Designing an antibody Fv against a bAvd-like domain-containing protein

The starting design is an antibody Fv that sits against a bAvd-like domain-containing protein from unclassified Elusimicrobiota. Its heavy chain lies across the target's helices, while its light chain mainly covers an adjoining loop and the start of the next helix. All structures and binding effects described here come from computation, and none has been measured in a laboratory.

The target sequence, which may be one domain of the protein: MLKDLVLFQKCYDLLKWLHGLLAKYPKSERFVLAQKTENAALELIEAVIVANAALEKTPALGRANLALEKLRVWVRLGFELRYASLRQYEHAARRLDELGRLLGGWQRRFAKSAAGKDSRSADGGTR

The starting design: VH: QVQLQQSGTELKKPGASVKISCKATGYTITDSITEWIKQRPGHGLEWIGEIDPRIGYTNYNENFKGKATFTANTSSNTVYMQLSSLTSEDSAVYYCARLDNQGILDYWGQGTLVTVSA VL: DIVMTQSQKFMSTSVGDRVSVTCKASQNVYKWVAWYQEKPGQSPKTLIYSADTRASGVPDRFTGSASGTDFTLTITNVQSEDLAEYFCQQDYRVPVTFGGGTKLEIK

In silico complex, binder last:
Amino acid sequence: MLKDLVLFQKCYDLLKWLHGLLAKYPKSERFVLAQKTENAALELIEAVIVANAALEKTPALGRANLALEKLRVWVRLGFELRYASLRQYEHAARRLDELGRLLGGWQRRFAKSAAGKDSRSADGGTR
Amino acid sequence: QVQLQQSGTELKKPGASVKISCKATGYTITDSITEWIKQRPGHGLEWIGEIDPRIGYTNYNENFKGKATFTANTSSNTVYMQLSSLTSEDSAVYYCARLDNQGILDYWGQGTLVTVSA
Amino acid sequence: DIVMTQSQKFMSTSVGDRVSVTCKASQNVYKWVAWYQEKPGQSPKTLIYSADTRASGVPDRFTGSASGTDFTLTITNVQSEDLAEYFCQQDYRVPVTFGGGTKLEIK
Repeated sequence: MLKDLVLFQKCYDLLKWLHGLLAKYPKSERFVLAQKTENAALELIEAVIVANAALEKTPALGRANLALEKLRVWVRLGFELRYASLRQYEHAARRLDELGRLLGGWQRRFAKSAAGKDSRSADGGTR
Repeated sequence: QVQLQQSGTELKKPGASVKISCKATGYTITDSITEWIKQRPGHGLEWIGEIDPRIGYTNYNENFKGKATFTANTSSNTVYMQLSSLTSEDSAVYYCARLDNQGILDYWGQGTLVTVSA
Repeated sequence: DIVMTQSQKFMSTSVGDRVSVTCKASQNVYKWVAWYQEKPGQSPKTLIYSADTRASGVPDRFTGSASGTDFTLTITNVQSEDLAEYFCQQDYRVPVTFGGGTKLEIK
């Protein structure tokens, strides 16, 4: 089920990690940058949940990619505003890169399956 | 309750290798980065490097590249450091510690004494 | 590499006194400095992180401060159990580096 999905577990773990980091941002950012960053992580998890349940996964995987890119931007901004150290930022960036690789692998797996069906159909009349 | 339990004291000859274990309880090693630190009397603390078992990431202090190698076994919830080609300069206490997301080494192992002598 | 310098290797004080342990970074590490206490026979313990934030369970008599690249651990109302070696550490970037340590003696 969803608990056994590697991508879901990795997203969940990232959210737990971010929660600790964001809790230490200045109080002035509580409802601004910290909230935006946490919301992007929640959007990612929600998109992964929808993709796992859906027969046609491409729309939800597209939303997951957008959420991941928003996370990259917000985490980088947190570092550039000095709310995180370079070490903390680099740790976060490596986790986000891993999620990107897993998400990309998922997208390729389902895109290949769909292309295989269409390709076989279209190609049946040639030499 | 979070705890890091390291393997016991090691007495080694020059040229040998040693593998120090760091077993975590109270958390899963894939949830955190584990740091390794060397302490020699009179030389203070020296960062050896770190491992993130979740993504297979390691980073070594340049002074320890080729000397130290980090591995992890998620089944046993244990991180390892191997030191190769031991010399008297490797005689030290070695610590593992958990790095939290605030950059704090919030839990430390009890230390492992390695003594290298002819 | 960022060098962290603790220029005083030994300091002597008395119970009830105020003492300050200093640490200088060779380049800007912003607030990303921690202080560790190592008592005889024990593993190091984190006292201060982010230059001035006390770790959980650390008494109020321990405070951290920063001015540019100069960092200070101040201990007020020194107690006999404060006999230890104190290390600063930058954790802004890898490689992580420590100061050489300051041994605090209690008369």

Numbering runs sequentially along each chain. Antibody residues are introduced as heavy-chain or light-chain, and the residues they contact belong to the target.

Heavy-chain Glu35 and Glu50 form salt bridges with Arg87, while light-chain Val94 and Val96 rest against it. Heavy-chain CDR-H2 meets Lys10, Arg94 and Glu98, and CDR-H3 reaches Trp17, Gly20, Lys24 and Gln88. Light-chain Tyr30, Trp32 and Tyr92 follow the stretch from Arg82 to Arg87.

The first round makes the heavy-chain substitution N101P in CDR-H3, where asparagine lies against Trp17 and Gly20. The predicted verdict on this variant is an improved binder, and it becomes the best design so far. Proline keeps both contacts and adds Leu21. Its nonpolar ring probably suits this hydrophobic patch of helix better than an amide does, and it may also stiffen the antibody loop.

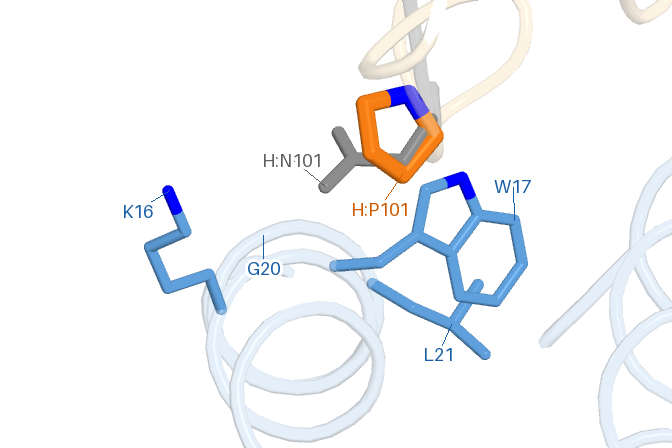
Heavy-chain N101P beside target Trp17, Gly20 and Leu21, with the old side chain gray, the new one orange and the target's residues blue. The close-ups each come from a single predicted structure, whose polar contacts are dashed; the description keeps to bonds found in a majority of the models.

Round two tries heavy-chain E50H in CDR-H2. The glutamate forms a salt bridge with Arg87 and a hydrogen bond to His91. From what the model says, E50H likely diminishes binding greatly, and it is discarded. The variant cannot be placed reliably on the target. Histidine is bulkier and has no negative charge, so the likely cause is disruption of the pairing with Arg87.

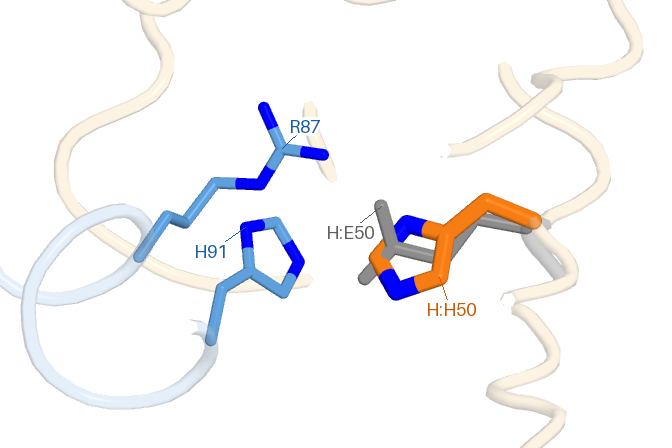
Heavy-chain E50H, laid onto the earlier design's pose, with target Arg87 and His91.

Round three combines heavy-chain R54Y with light-chain V96W. In the best design so far, Arg54 hydrogen-bonds to Lys10 through backbone, forms a salt bridge with Asp13 and lies against Arg95, close to the positive charges of both Lys10 and Arg95. Val96, in CDR-L3, touches Arg87. The pair is judged a large loss in predicted binding, and neither substitution is kept. Again no dependable pose emerges. Either aromatic ring might crowd its site, and this round cannot separate the two.

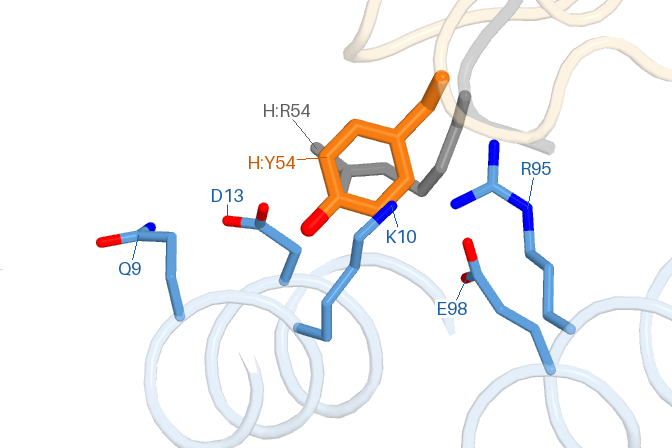
Heavy-chain R54Y, laid onto the earlier design's pose, with target Lys10, Asp13, Arg95 and Glu98.

Round four pairs heavy-chain P101W with light-chain Y30V. Pro101 touches Trp17, Gly20 and Leu21, while Tyr30 in CDR-L1 rests on Arg82 and hydrogen-bonds to it. The computed verdict is an impaired binder, so both old residues stay. Tryptophan still meets Trp17 and Gly20 but misses Leu21, despite its size. Valine touches Arg82 but has no hydroxyl to bond with it. Either missing contact could explain the decline.

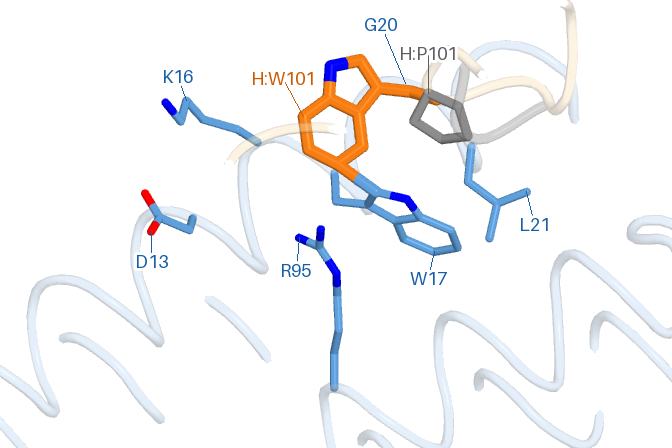
Heavy-chain P101W with target Trp17, Gly20 and Leu21.

Round five makes the light-chain substitutions Y49L and Y92K. Tyr49, in the framework, hydrogen-bonds to Lys24. Tyr92 lies against Ser85 and Leu86, and its backbone bonds to the backbones of Leu86 and Arg87. According to the model, the pair likely has little effect on binding, and it is not adopted. Leu49 makes no lasting contact, and Lys92 gives up the packing but keeps the backbone bonds. Meanwhile heavy-chain Leu99 comes against Arg87, and light-chain Asp91 gains a hydrogen bond to Gln88. These gains may offset the losses, or position 92 may contribute mainly through its backbone.

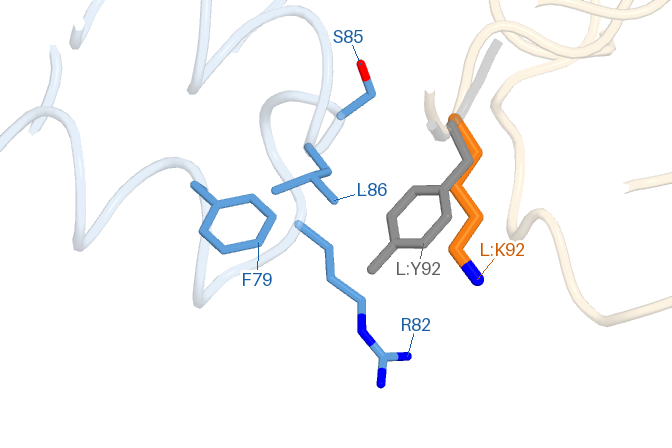
Light-chain Y92K with target Phe79, Arg82, Ser85 and Leu86.

Round six combines heavy-chain P101N with light-chain V96W, replacing the proline on the Trp17 patch and the valine beside Arg87. The result is a large predicted loss, with no reliable pose, and the variant is dropped. Because Asn101 is the original residue, this is simply the starting design plus V96W. That points to the tryptophan, which probably has too little room beside Arg87. It could also account for round three, leaving the effect of R54Y unknown.

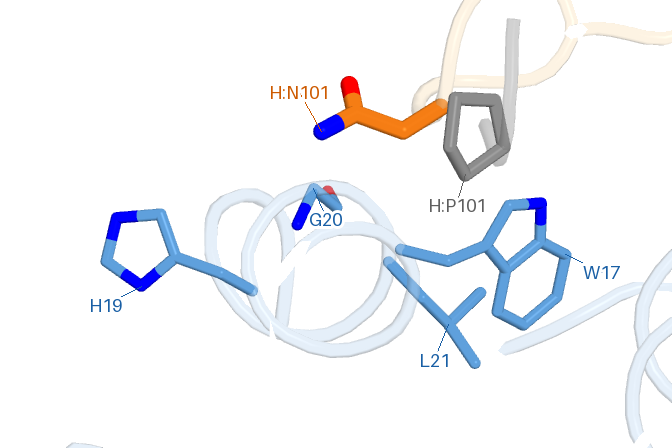
Heavy-chain P101N, laid onto the earlier design's pose, with target Trp17, Gly20 and Leu21.

Round seven tests light-chain R93G in CDR-L3, where arginine rests against Leu86. The predicted verdict is a severely impaired binder, and Arg93 stays. Glycine loses Leu86 and only grazes Arg87. That small change in contacts hardly explains so large a drop. Glycine's flexibility may also loosen the backbone of neighboring light-chain Tyr92, which bonds directly to the target.

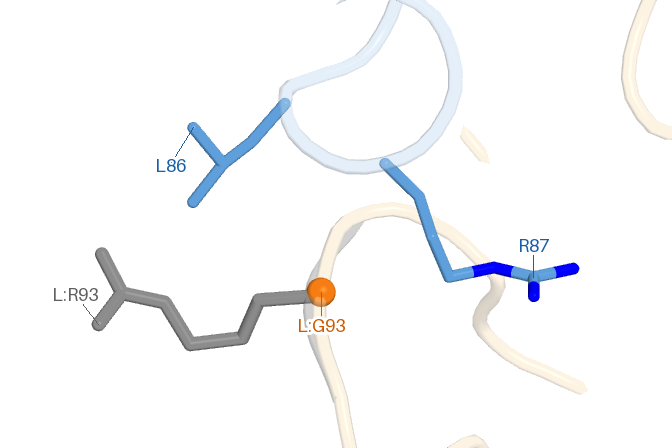
Light-chain R93G with target Leu86 and Arg87.

Round eight makes heavy-chain R54N. The arginine pairs with Asp13 but sits close to the like charges of Lys10 and Arg95. The model says R54N likely enhances binding, and it is carried forward with N101P. Asparagine keeps the backbone bond to Lys10 and the contact with Arg95, and it hydrogen-bonds to both Lys10 and Asp13. Elsewhere, heavy-chain Ile55 reaches Arg95, Pro101 gains a backbone bond to Gln88, and Gln102 bonds to the backbone of Leu21. A neutral amide probably fits because it can engage neighbors of either charge without repelling them.

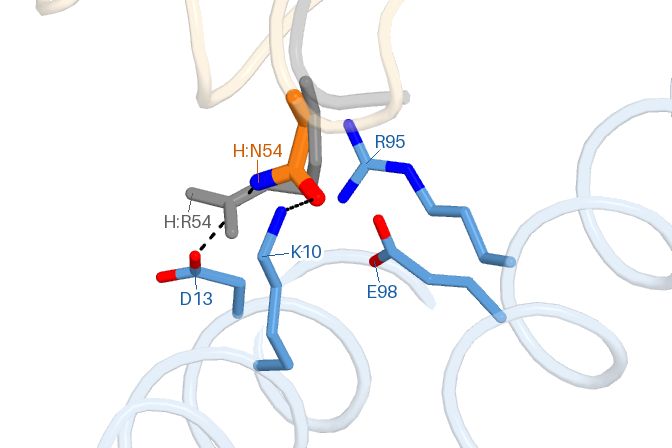
Heavy-chain R54N with target Lys10, Asp13, Arg95 and Glu98.

Round nine joins the heavy-chain substitutions Y57F and Q102G. Tyr57 lies on Arg94. Gln102 touches Lys24, hydrogen-bonds to the backbones of Gly20 and Leu21, and has a backbone bond to Gln88. Together they register a predicted gain, and both enter the best design so far. Phenylalanine remains on Arg94, glycine retains only the Gln88 bond, and heavy-chain Glu50 now also presses against His91. The contacts offer no clear explanation, since several disappear. Glycine may let CDR-H3 settle more comfortably, but neither substitution can be credited alone.

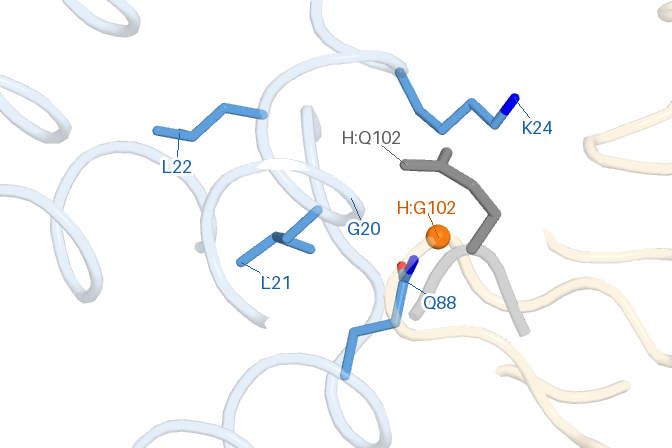
Heavy-chain Q102G with target Gly20, Leu21, Lys24 and Gln88.

Round ten tries light-chain Y49N, at a tyrosine that now only brushes Lys24. The computed verdict is an equivalent binder, and tyrosine is retained. Asparagine makes no persistent contact with the target. Like the leucine tried earlier, it suggests that this framework position contributes little.

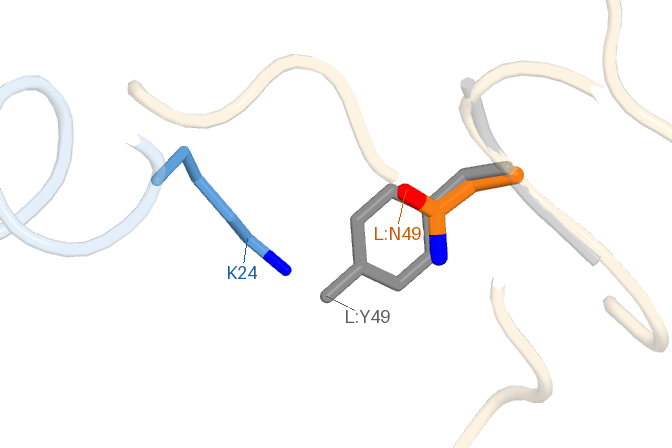
Light-chain Y49N with target Lys24.

Round eleven combines heavy-chain N54D with light-chain K31W. Asn54 hydrogen-bonds to Lys10 and Asp13 and touches Arg95, while Lys31 makes only glancing contact with Arg82. By the model's account, the pair likely diminishes binding, and it is set aside. Aspartate forms salt bridges with Lys10 and Arg95 but brings its negative charge close to Asp13, and tryptophan settles against Arg82. Repulsion from Asp13 would fit the idea that this mixed site prefers a neutral residue, although the tryptophan could also be responsible.

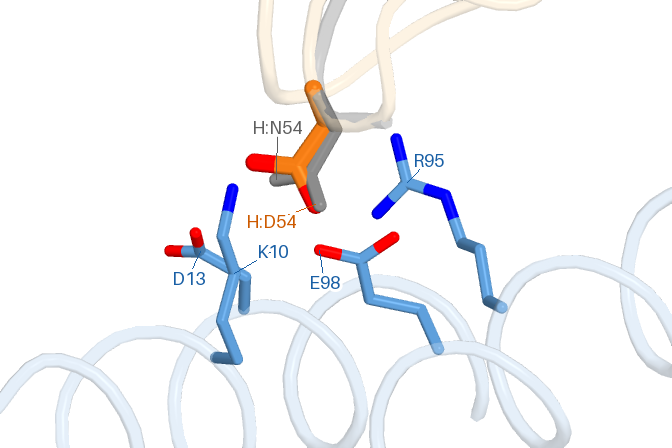
Heavy-chain N54D with target Lys10, Asp13, Arg95 and Glu98.

Round twelve makes light-chain V94E and V96G, replacing the valines that lie against Arg87. The predicted effect is neutral, and the valines stay. Glu94 still touches Arg87 and adds a salt bridge with Arg94, but it also approaches the like charge of Glu90. Gly96 scarcely reaches Arg87, and heavy-chain Pro101 loses its backbone bond to Gln88. Gains and losses may cancel. In this pairing at least, position 96 accepts a smaller residue far more readily than it accepted tryptophan.

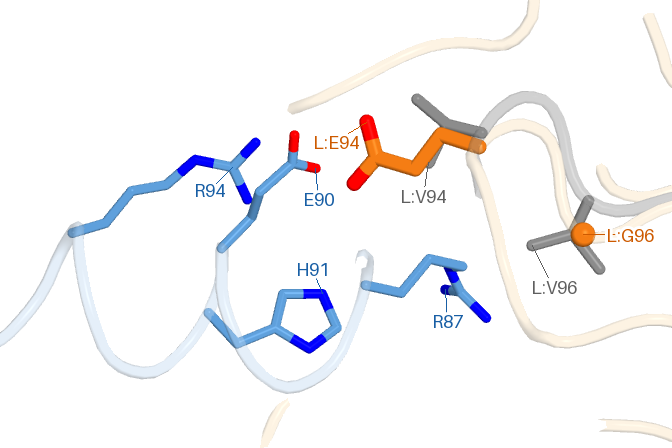
Light-chain V94E and V96G with target Arg87, Glu90, His91 and Arg94.

Round thirteen tests light-chain Y92F and R93Q. Tyr92 touches Ser85 and Leu86 and bonds to the target's backbone, while Arg93 rests on Leu86. The predicted verdict is an equivalent binder, and the variant is not taken forward. Phenylalanine and glutamine preserve all of these contacts, so the hydroxyl and the positive charge both appear dispensable. Read alongside R93G, this suggests that position 93 needs a side chain able to reach Leu86 and steady the loop.

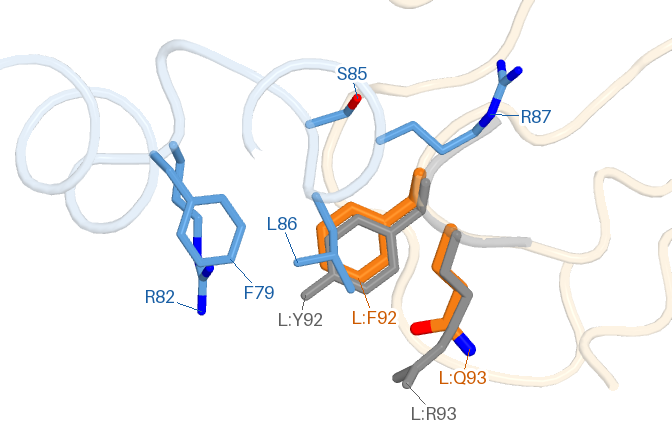
Light-chain Y92F and R93Q with target Ser85, Leu86 and Arg87.

Round fourteen pairs heavy-chain F57Y with light-chain W32F. Phe57 lies on Arg94, and Trp32 covers Tyr83, Ala84 and Ser85. From what the model says, the pair likely leaves binding about the same, and neither is kept. Tyrosine adds a hydrogen bond to Arg94, phenylalanine trades Tyr83 for Arg82, and heavy-chain Ile104 comes against Lys24. Both sites seem to tolerate an exchange of aromatic rings. This hints that Q102G mattered more than Y57F in round nine, though W32F clouds the comparison.

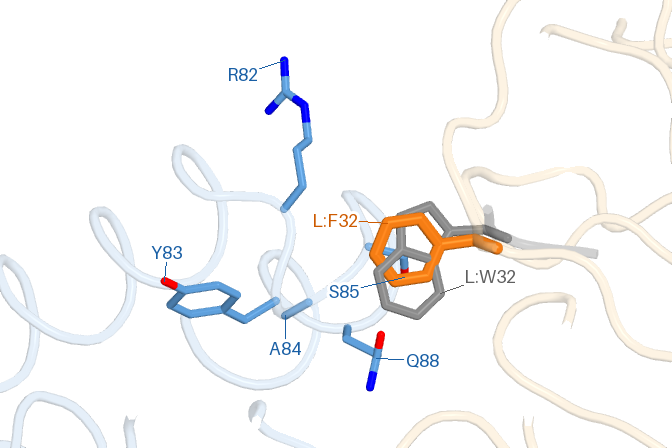
Light-chain W32F with target Arg82, Tyr83, Ala84 and Ser85.

The best design overall is the one from round nine, with heavy-chain R54N, Y57F, N101P and Q102G and an unchanged light chain. It is predicted to bind far better than the starting design, and its interface is modelled with confidence.

The final design: VH: QVQLQQSGTELKKPGASVKISCKATGYTITDSITEWIKQRPGHGLEWIGEIDPNIGFTNYNENFKGKATFTANTSSNTVYMQLSSLTSEDSAVYYCARLDPGGILDYWGQGTLVTVSA VL: DIVMTQSQKFMSTSVGDRVSVTCKASQNVYKWVAWYQEKPGQSPKTLIYSADTRASGVPDRFTGSASGTDFTLTITNVQSEDLAEYFCQQDYRVPVTFGGGTKLEIK

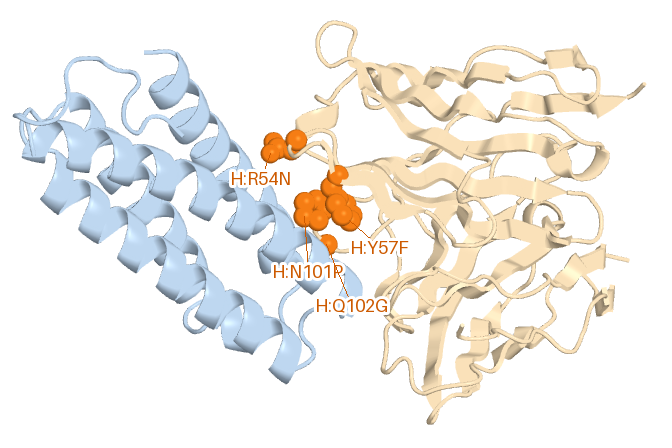
The whole final complex, with the target pale blue, the antibody pale orange and the side chains that differ from the start shown as orange spheres.

The predictions favor a binder built around the target's Arg87, with acidic side chains at heavy-chain positions 35 and 50 and small residues beside it in CDR-L3. Along the target's Arg82 to Arg87, they favor retaining the aromatic rings at light-chain positions 30 and 32, the backbone bonds from position 92, and a side chain at 93 that reaches Leu86.

On the target's helices, they favor a compact nonpolar residue at heavy-chain position 101 against Trp17, Gly20 and Leu21, and a neutral amide at 54 among Lys10, Asp13 and Arg95. Heavy-chain position 57 takes either phenylalanine or tyrosine against Arg94, and glycine at 102 suffices for the backbone bond to Gln88. The substitutions to avoid, on these predictions, are those that remove the acid at heavy-chain 50, crowd light-chain 96 or put glycine at light-chain 93. A charge of either sign at heavy-chain 54 also looks less favorable, because it meets a like charge on the target.